User: The target is a DUF1476 family protein from Tropicimonas, or possibly one domain of it: MSLNDFNQAAHLERSKMALFKHRQKSIEAKFARDEELEFQVRIRSLRFVASWAALLKGDPENGVDRLVERLIREHMRAPGDDSAIAILQEHLGDLADESLLRRKLDEFLQDARAVVLYDKAG

The starting binder is a nanobody: EVQLVESGGGLVQPGGSLRLSCVGSGRGFDTAVVGWYRQAPGQEPEFLARIFSEGLIAYADSVKGRFTISRDLAKSTVYLQMDYLKPEDTAVYYCNAYDIRRDRSAWGQGTQVTVSS

The two are predicted to dock like this:
């Protein structure tokens, strides 16, 4: 076996191992990305609903960020819609009933999923 | 992209009425939050009214009771009915379509409203 033959064989073996490790990392990265993706979708949806609520109430410019921060913080403590509904009911009062809030949360979750999937596809 | 065209402005006597139209085109207009603003020379823009895709409405206190915003989804048009007009209402009136998903606004070119004897 010449030195060139040895170097080609070693390169081919490293390439096979690199492809195997890449496939393993790709599968593990897919699971992590799927969980991260769902989290990003939820966070994006909370920002959407906060913008909607701030506009409906007429909040000042910095009101959206404060509402977003509160929505995200409580979602991390208790995942699901109940914390967001409670916060939005407190913020909006009689400007929106619970039925409307649940519809908006679902609509914005769907919107957020579409936006996140479009960005990933691009 | 959303594009907006305002119309319906003009010269009107004090106490008169005008109806402004904002015709929207492009993807996202029907789900946008559409609002009316006005700007007189040398002044900051003033929010007047906004209408949400689900039909909710908010008014500025300064025009509540005199102005009415409405939406015709079939015509992709948002209207501002202005009643009991005063010289102080003289301004260029703009519509705005805010896309919450993209955090972006589209603006029309404006339509002049002049309230004068």
């Amino acid at each position: 076996m010449s030195l060139n033959d040895f170097n080609q064989a070693a390169h081919l073996e490293r390439s096979k191992m690199a492809l195997f490790k890449h496939r393993q990392k790709s599968i593990e990265a897919k699971f992590a990305r799927d969980e991260e993706l769902e989290f990003q979708v939820r966070i994006r949806s909370l920002r959407f609903v906060a913008s909607w609520a701030a506009l409906l109430k007429g909040d000042p410019e910095n009101g959206v960020d404060r509402l977003v921060e509160r929505l995200i913080r409580e979602h991390m403590r208790a995942p699901g819609d109940d914390s967001a509904i409670a916060i939005l009911q407190e913020h909006l009062g009689d400007l929106a009933d619970e039925s409307l809030l649940r519809r908006k949360l679902d609509e914005f979750l769907q919107d957020a999923r579409a936006v996140v999937l479009y960005d990933k596809a691009g | 992209e959303v594009q907006l065209v305002e119309s319906g402005g003009g010269l009107v006597q004090p106490g008169g009425s005008l109806r402004l139209s904002c015709v929207g085109s492009g993807r996202g207009f029907d789900t946008a939050v559409v609002g009316w603003y006005r700007q007189a020379p040398g002044q900051e823009p003033e929010f007047l009214a906004r209408i949400f895709s689900e039909g909710l409405i908010a008014y500025a206190d300064s025009v509540k009771g005199r102005f009415t915003i409405s939406r015709d989804l079939a015509k992709s048009t948002v209207y501002l009915q202005m009643d009991y007009l005063k010289p102080e209402d003289t301004a260029v009136y703009y519509c705005n379509a805010y896309d919450i998903r993209r955090d972006r606004s589209a603006w029309g070119q404006g339509t002049q409203v002049t309230v004068s004897s």

How does it sit on the target?

Expert: All structures and binding effects here are inferred by computation, not observed. Numbering is sequential along each chain rather than by an antibody scheme.

The nanobody meets a helical surface through two loops. In CDR2, Arg50 lies against target Leu55 and hydrogen-bonds to its backbone, while Phe52 nestles among target Trp52, Leu55 and Leu56. Binder Glu54 forms a hydrogen bond with target Trp52 and a salt bridge with target Lys104. The binder's own Leu56 touches target Leu56 and Leu100.

In CDR3, Tyr98 rests on target Leu55, Ile100 fits against target Phe48, Trp52 and Phe108, and Arg101 touches target Phe48 and Asp111.

User: What does the CDR3 mutation D103E do?

Expert: It is predicted to boost binding, and this variant becomes the running best. Binder Asp103 has no steady partner, whereas glutamate forms a salt bridge with target Arg47 and leans on target Phe48. Its extra methylene probably brings the charge within reach. Elsewhere, binder Val33 gains contact with target Leu55, and binder Arg101 loses target Phe48.

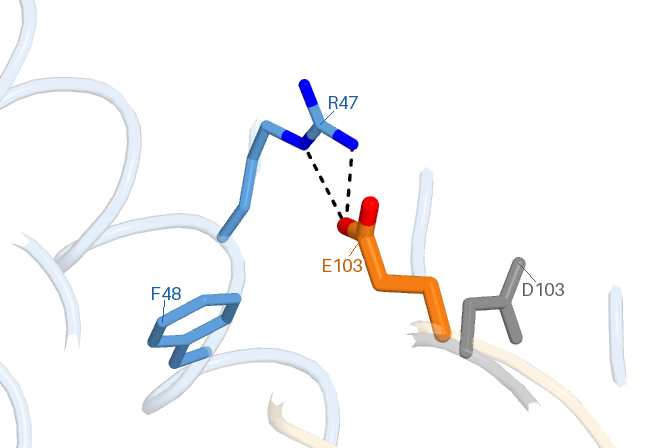
D103E beside target Arg47 and Phe48, with the old side chain gray, the new one orange and target residues blue. In every panel, a dashed line is a polar contact in that particular model; the text follows the consensus of the predictions, so the two can differ.

User: With Glu103 carried forward, what about E54Y in CDR2?

Expert: This variant is far less likely to bind, by the model, and is dropped. Tyrosine lacks the negative charge that pairs binder Glu54 with target Lys104. That loss may be the cause, but no reliable pose emerges to show where the ring goes.

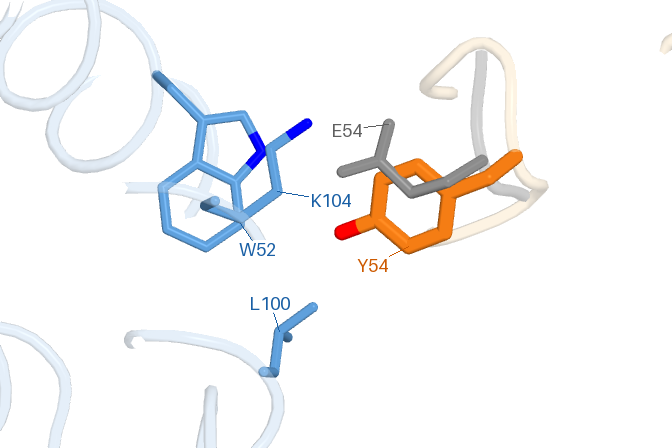
E54Y overlaid on the earlier pose, with target Trp52, Leu100 and Lys104.

User: And F52I, in the same loop?

Expert: It makes a much poorer predicted binder, with no dependable placement on the target. Isoleucine is still hydrophobic, so the fit against target Trp52, Leu55 and Leu56 seems to depend on phenylalanine's particular shape. Binder Phe52 stays.

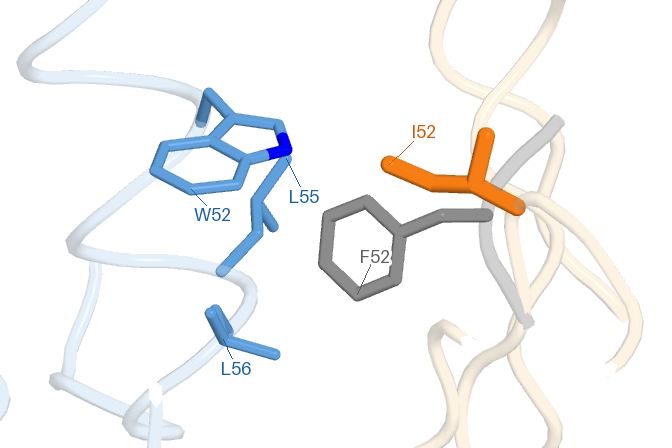
F52I superimposed on the earlier pose, among target Trp52, Leu55 and Leu56.

User: How does R50I fare?

Expert: It is predicted to diminish binding sharply, so binder Arg50 is retained. Isoleucine's side chain cannot donate arginine's hydrogen bond to the backbone of target Leu55. This is a plausible cost, though the variant's position is too uncertain to assign new contacts.

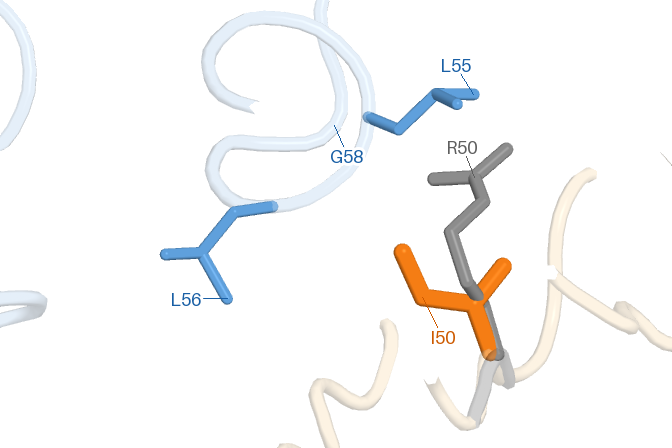
R50I laid over the earlier pose, near target Leu55, Leu56 and Gly58.

User: What happens with E54T?

Expert: The result is a far poorer predicted binder that cannot be placed with confidence, and it is set aside. Threonine is polar but short and neutral. Binder Glu54 probably needs both reach and charge to engage target Trp52 and Lys104 together.

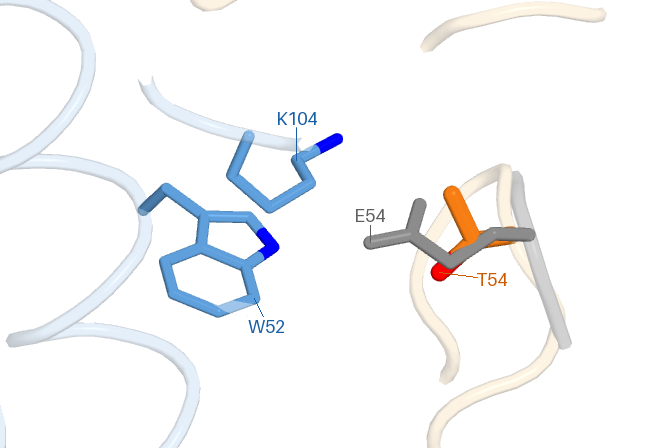
E54T mapped onto the earlier pose, beside target Trp52 and Lys104.

User: What about changing both loops with R50G/Y98H?

Expert: By the model, this variant is much less likely to bind, and neither mutation is kept. Binder Gly50 loses arginine's hold on target Leu55. Binder His98 preserves tyrosine's contact with that leucine and adds a hydrogen bond to target Ser51. Binder Phe47, Leu56 and Ala58 also gain contacts with target Gly58, Leu100 and Leu56, respectively. Added contacts therefore need not mean a better design. Losing the arginine may outweigh them, but the two mutations' effects cannot be separated.

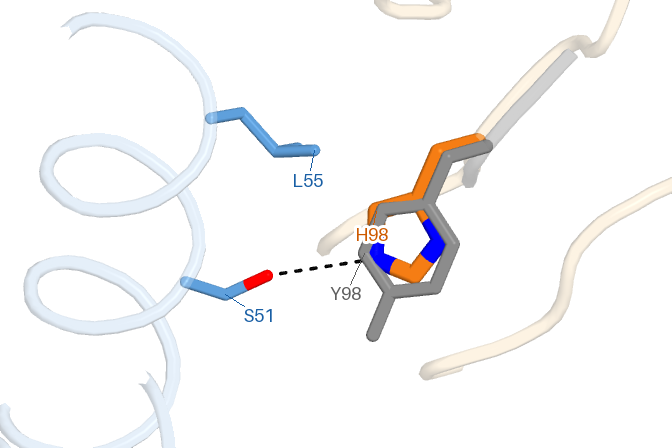
Y98H with target Ser51 and Leu55.

User: And I100L in CDR3?

Expert: It is predicted to diminish binding greatly, so binder Ile100 stays. Leucine still meets target Trp52 and Phe108 but trades target Phe48 for Ser51, while binder Leu56 regains target Leu100. The two side chains are isomers, which suggests that isoleucine's branching better fits this aromatic cluster.

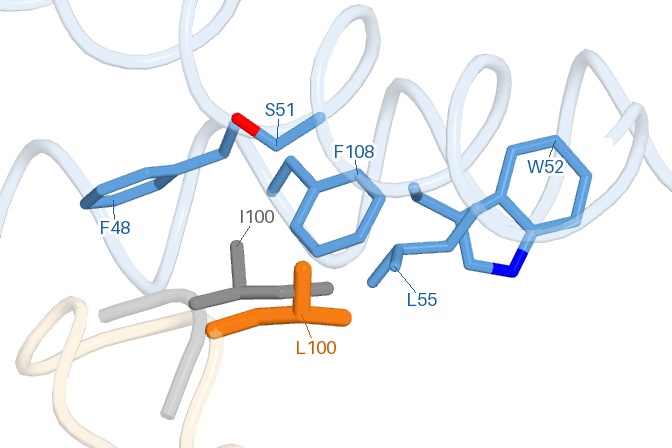
I100L among target Phe48, Ser51, Trp52, Leu55 and Phe108.

User: What does R50M/F52V give?

Expert: It gives a much poorer predicted binder with no trustworthy pose, and it is discarded. Methionine cannot reproduce binder Arg50's hydrogen bond, and valine offers less surface than binder Phe52 to target Trp52, Leu55 and Leu56. Either loss could contribute.

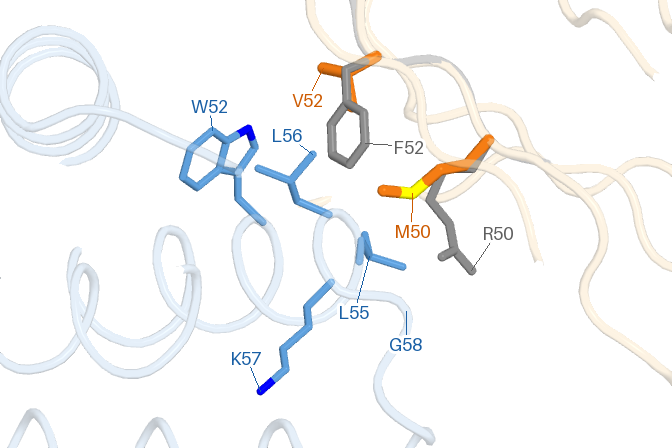
R50M/F52V overlaid on the earlier pose, with target Trp52, Leu55, Leu56, Lys57 and Gly58.

User: How about A58V/E103Q?

Expert: This variant is more likely to bind, by the model, and becomes the running best. In CDR2, Ala58 only grazes target Leu56, whereas the larger valine settles against it. In CDR3, Gln103 gives up the salt bridge but lies against target Arg47 and Phe48, and it hydrogen-bonds to target Ser51. Fuller hydrophobic contact and the new hydrogen bond may both help, but neither mutation can take the credit alone.

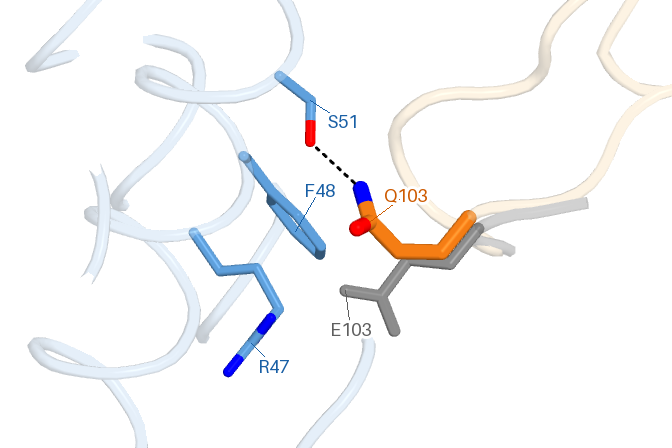
E103Q beside target Arg47, Phe48 and Ser51.

User: With Val58 and Gln103 in the binder, what does Q103M do?

Expert: It is predicted to diminish binding, so glutamine remains. Methionine merely brushes target Arg47 and loses both the contact with target Phe48 and the hydrogen bond to target Ser51. Length alone seems insufficient here, and a polar tip may be what holds the side chain in place.

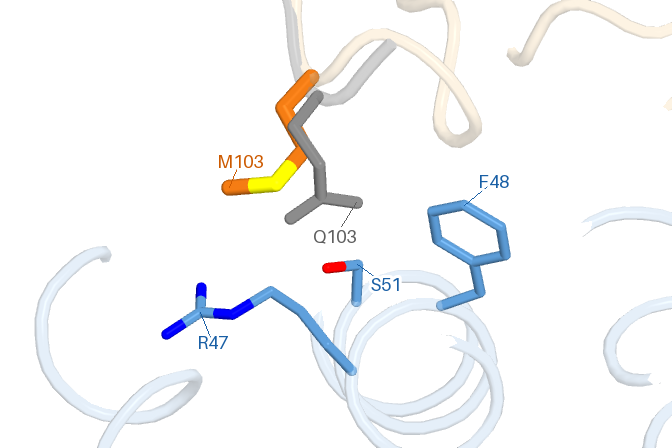
Q103M with target Arg47, Phe48 and Ser51.

User: What about F52Y/E54I?

Expert: The pair makes a far poorer predicted binder and is not adopted. Tyrosine adds a hydroxyl where binder Phe52 meets a largely nonpolar patch, and isoleucine removes the carboxylate that engages target Trp52 and Lys104. Both could hurt, although no reliable structure shows how.

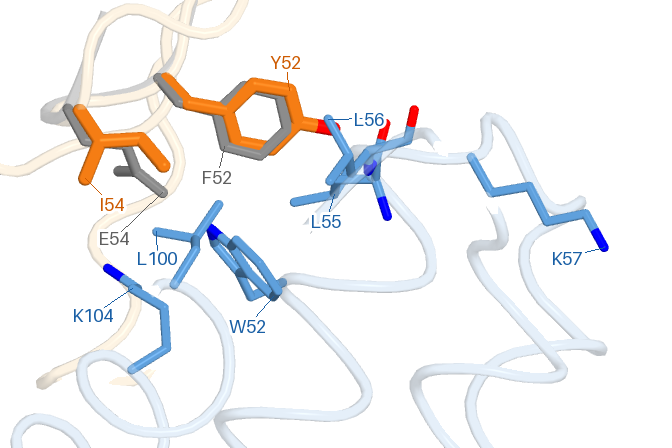
F52Y/E54I superimposed on the earlier pose, near target Trp52, Leu55, Leu56 and Lys104.

User: And F52I on the present running best?

Expert: Again it is much less likely to bind, by the model, and its placement is unresolved. Binder Val58 and Gln103 apparently cannot make up for losing the ring against target Trp52, Leu55 and Leu56, so phenylalanine is kept.

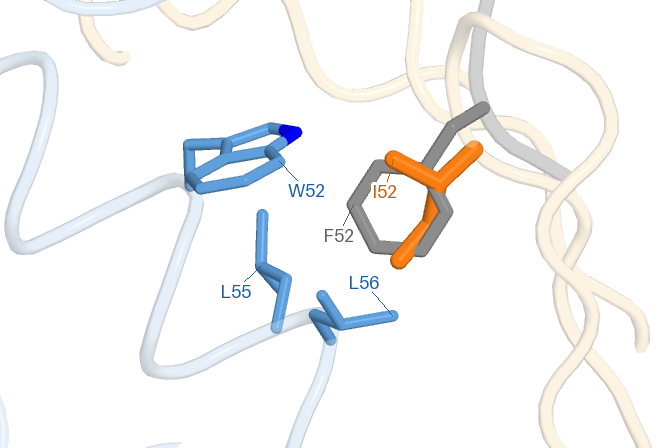
F52I with target Trp52, Leu55 and Leu56.

User: How does F52Y/R101D turn out?

Expert: It is predicted to diminish binding steeply, leaving the running best unchanged. Binder Arg101 lies against target Asp111, so aspartate there could bring like charges together. The hydroxyl of binder Tyr52 may also suit the target's leucines poorly. Without a dependable pose, both ideas remain conjecture.

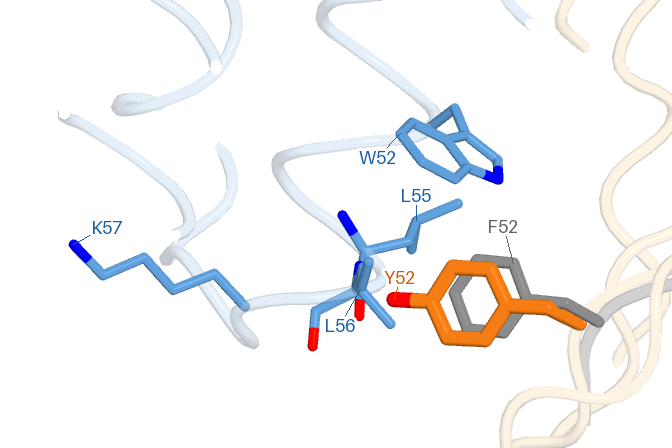
F52Y laid over the earlier pose, beside target Trp52, Leu55, Leu56 and Lys57.

User: And F52W/R101N?

Expert: This is a much poorer predicted binder, with no clear docking position, and it is dropped. Tryptophan may be too bulky for the space binder Phe52 fills, while asparagine may fall short of target Asp111. Their separate costs are unknown.

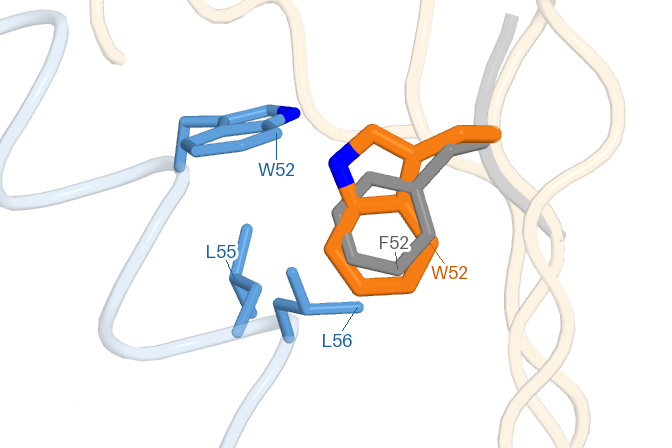
F52W mapped onto the earlier pose, among target Trp52, Leu55 and Leu56.

User: What comes of R50S/I100F?

Expert: The variant is less likely to bind, by the model, and is not carried forward. Binder Ser50 loses arginine's contacts with target Leu55. Binder Phe100 keeps target Trp52 and Phe108 and adds Ser51 and Leu55, but loses Phe48. Binder Tyr98 also reaches target Ser51, and binder Glu54 comes near target Glu107, a possible repulsion. The contacts do not clearly explain why this setback is milder than in the other variants lacking Arg50.

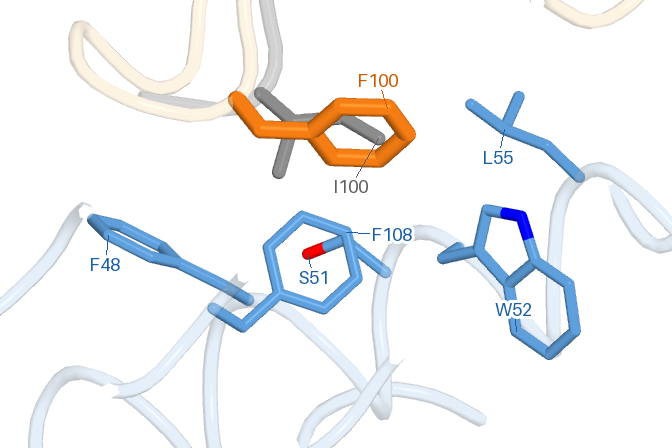
I100F among target Phe48, Ser51, Trp52, Leu55 and Phe108.

User: What about E54Y/R101Y?

Expert: Together they are predicted to diminish binding severely, and neither is kept. The variant has no convincing pose. It replaces the binder's charged partners for target Lys104 and Asp111 with neutral rings. E54Y alone is very costly in the earlier design, so this says little about R101Y.

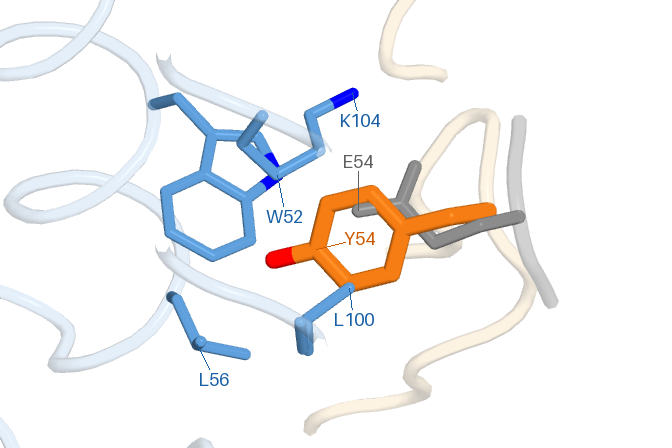
E54Y overlaid on the earlier pose, with target Trp52, Leu56, Leu100 and Lys104.

User: What does F52A do?

Expert: It yields a far poorer predicted binder. Alanine only skims target Trp52 and Leu56 and no longer reaches target Leu55, probably leaving the ring's space unfilled. Binder Glu54, Val58 and Ile100 pick up contacts with target Trp52, Leu95 and Ser51, respectively, but these do not compensate.

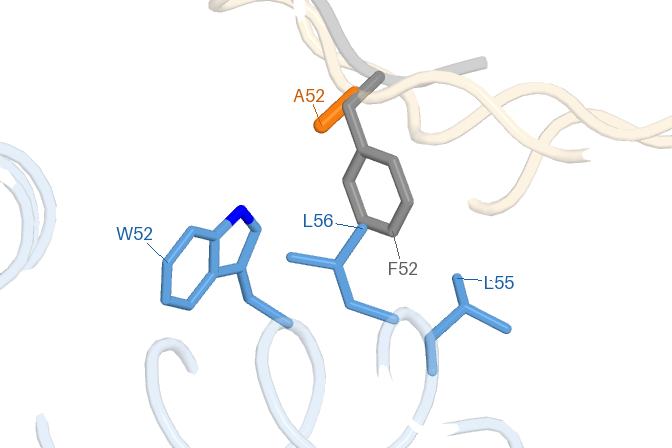
F52A beside target Trp52, Leu55 and Leu56.

User: Which design is best overall?

Expert: It is the variant carrying A58V/D103Q relative to the start, with position 103 reached by way of glutamate. It is a far better predicted binder than the starting design, and its interface is modelled with confidence.

Its sequence is: EVQLVESGGGLVQPGGSLRLSCVGSGRGFDTAVVGWYRQAPGQEPEFLARIFSEGLIVYADSVKGRFTISRDLAKSTVYLQMDYLKPEDTAVYYCNAYDIRRQRSAWGQGTQVTVSS

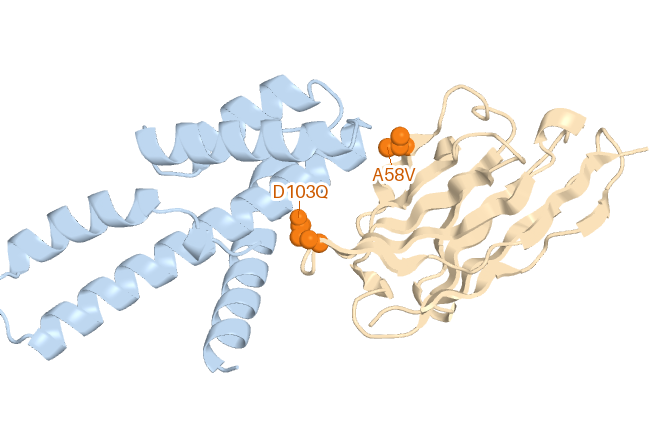
The whole final complex, with the target pale blue, the binder pale orange and the A58V/D103Q side chains as orange spheres.

User: What does this target want from a binder?

Expert: The predictions favor closely fitted hydrophobic side chains, flanked by polar ones long enough to reach their partners. At the center, binder Phe52 covers target Trp52, Leu55 and Leu56, and binder Ile100 meets target Phe48, Trp52 and Phe108. Around them, the favored binder residues are Arg50, donating a hydrogen bond to the backbone of target Leu55, and Glu54, engaging target Trp52 and Lys104.

Binder position 103 does best with a long polar side chain near target Arg47, Phe48 and Ser51. The preferred combination is glutamine there with valine at 58, against target Leu56. Binder Tyr98 and Arg101 also line the interface, though no single mutation isolates their worth.

The predictions argue against shrinking binder Phe52, putting a neutral residue at 54, or using isoleucine at 50, leucine at 100 or methionine at 103. Larger rings at 52 and other replacements for Arg50 also look unfavorable, but that evidence comes only from paired mutations.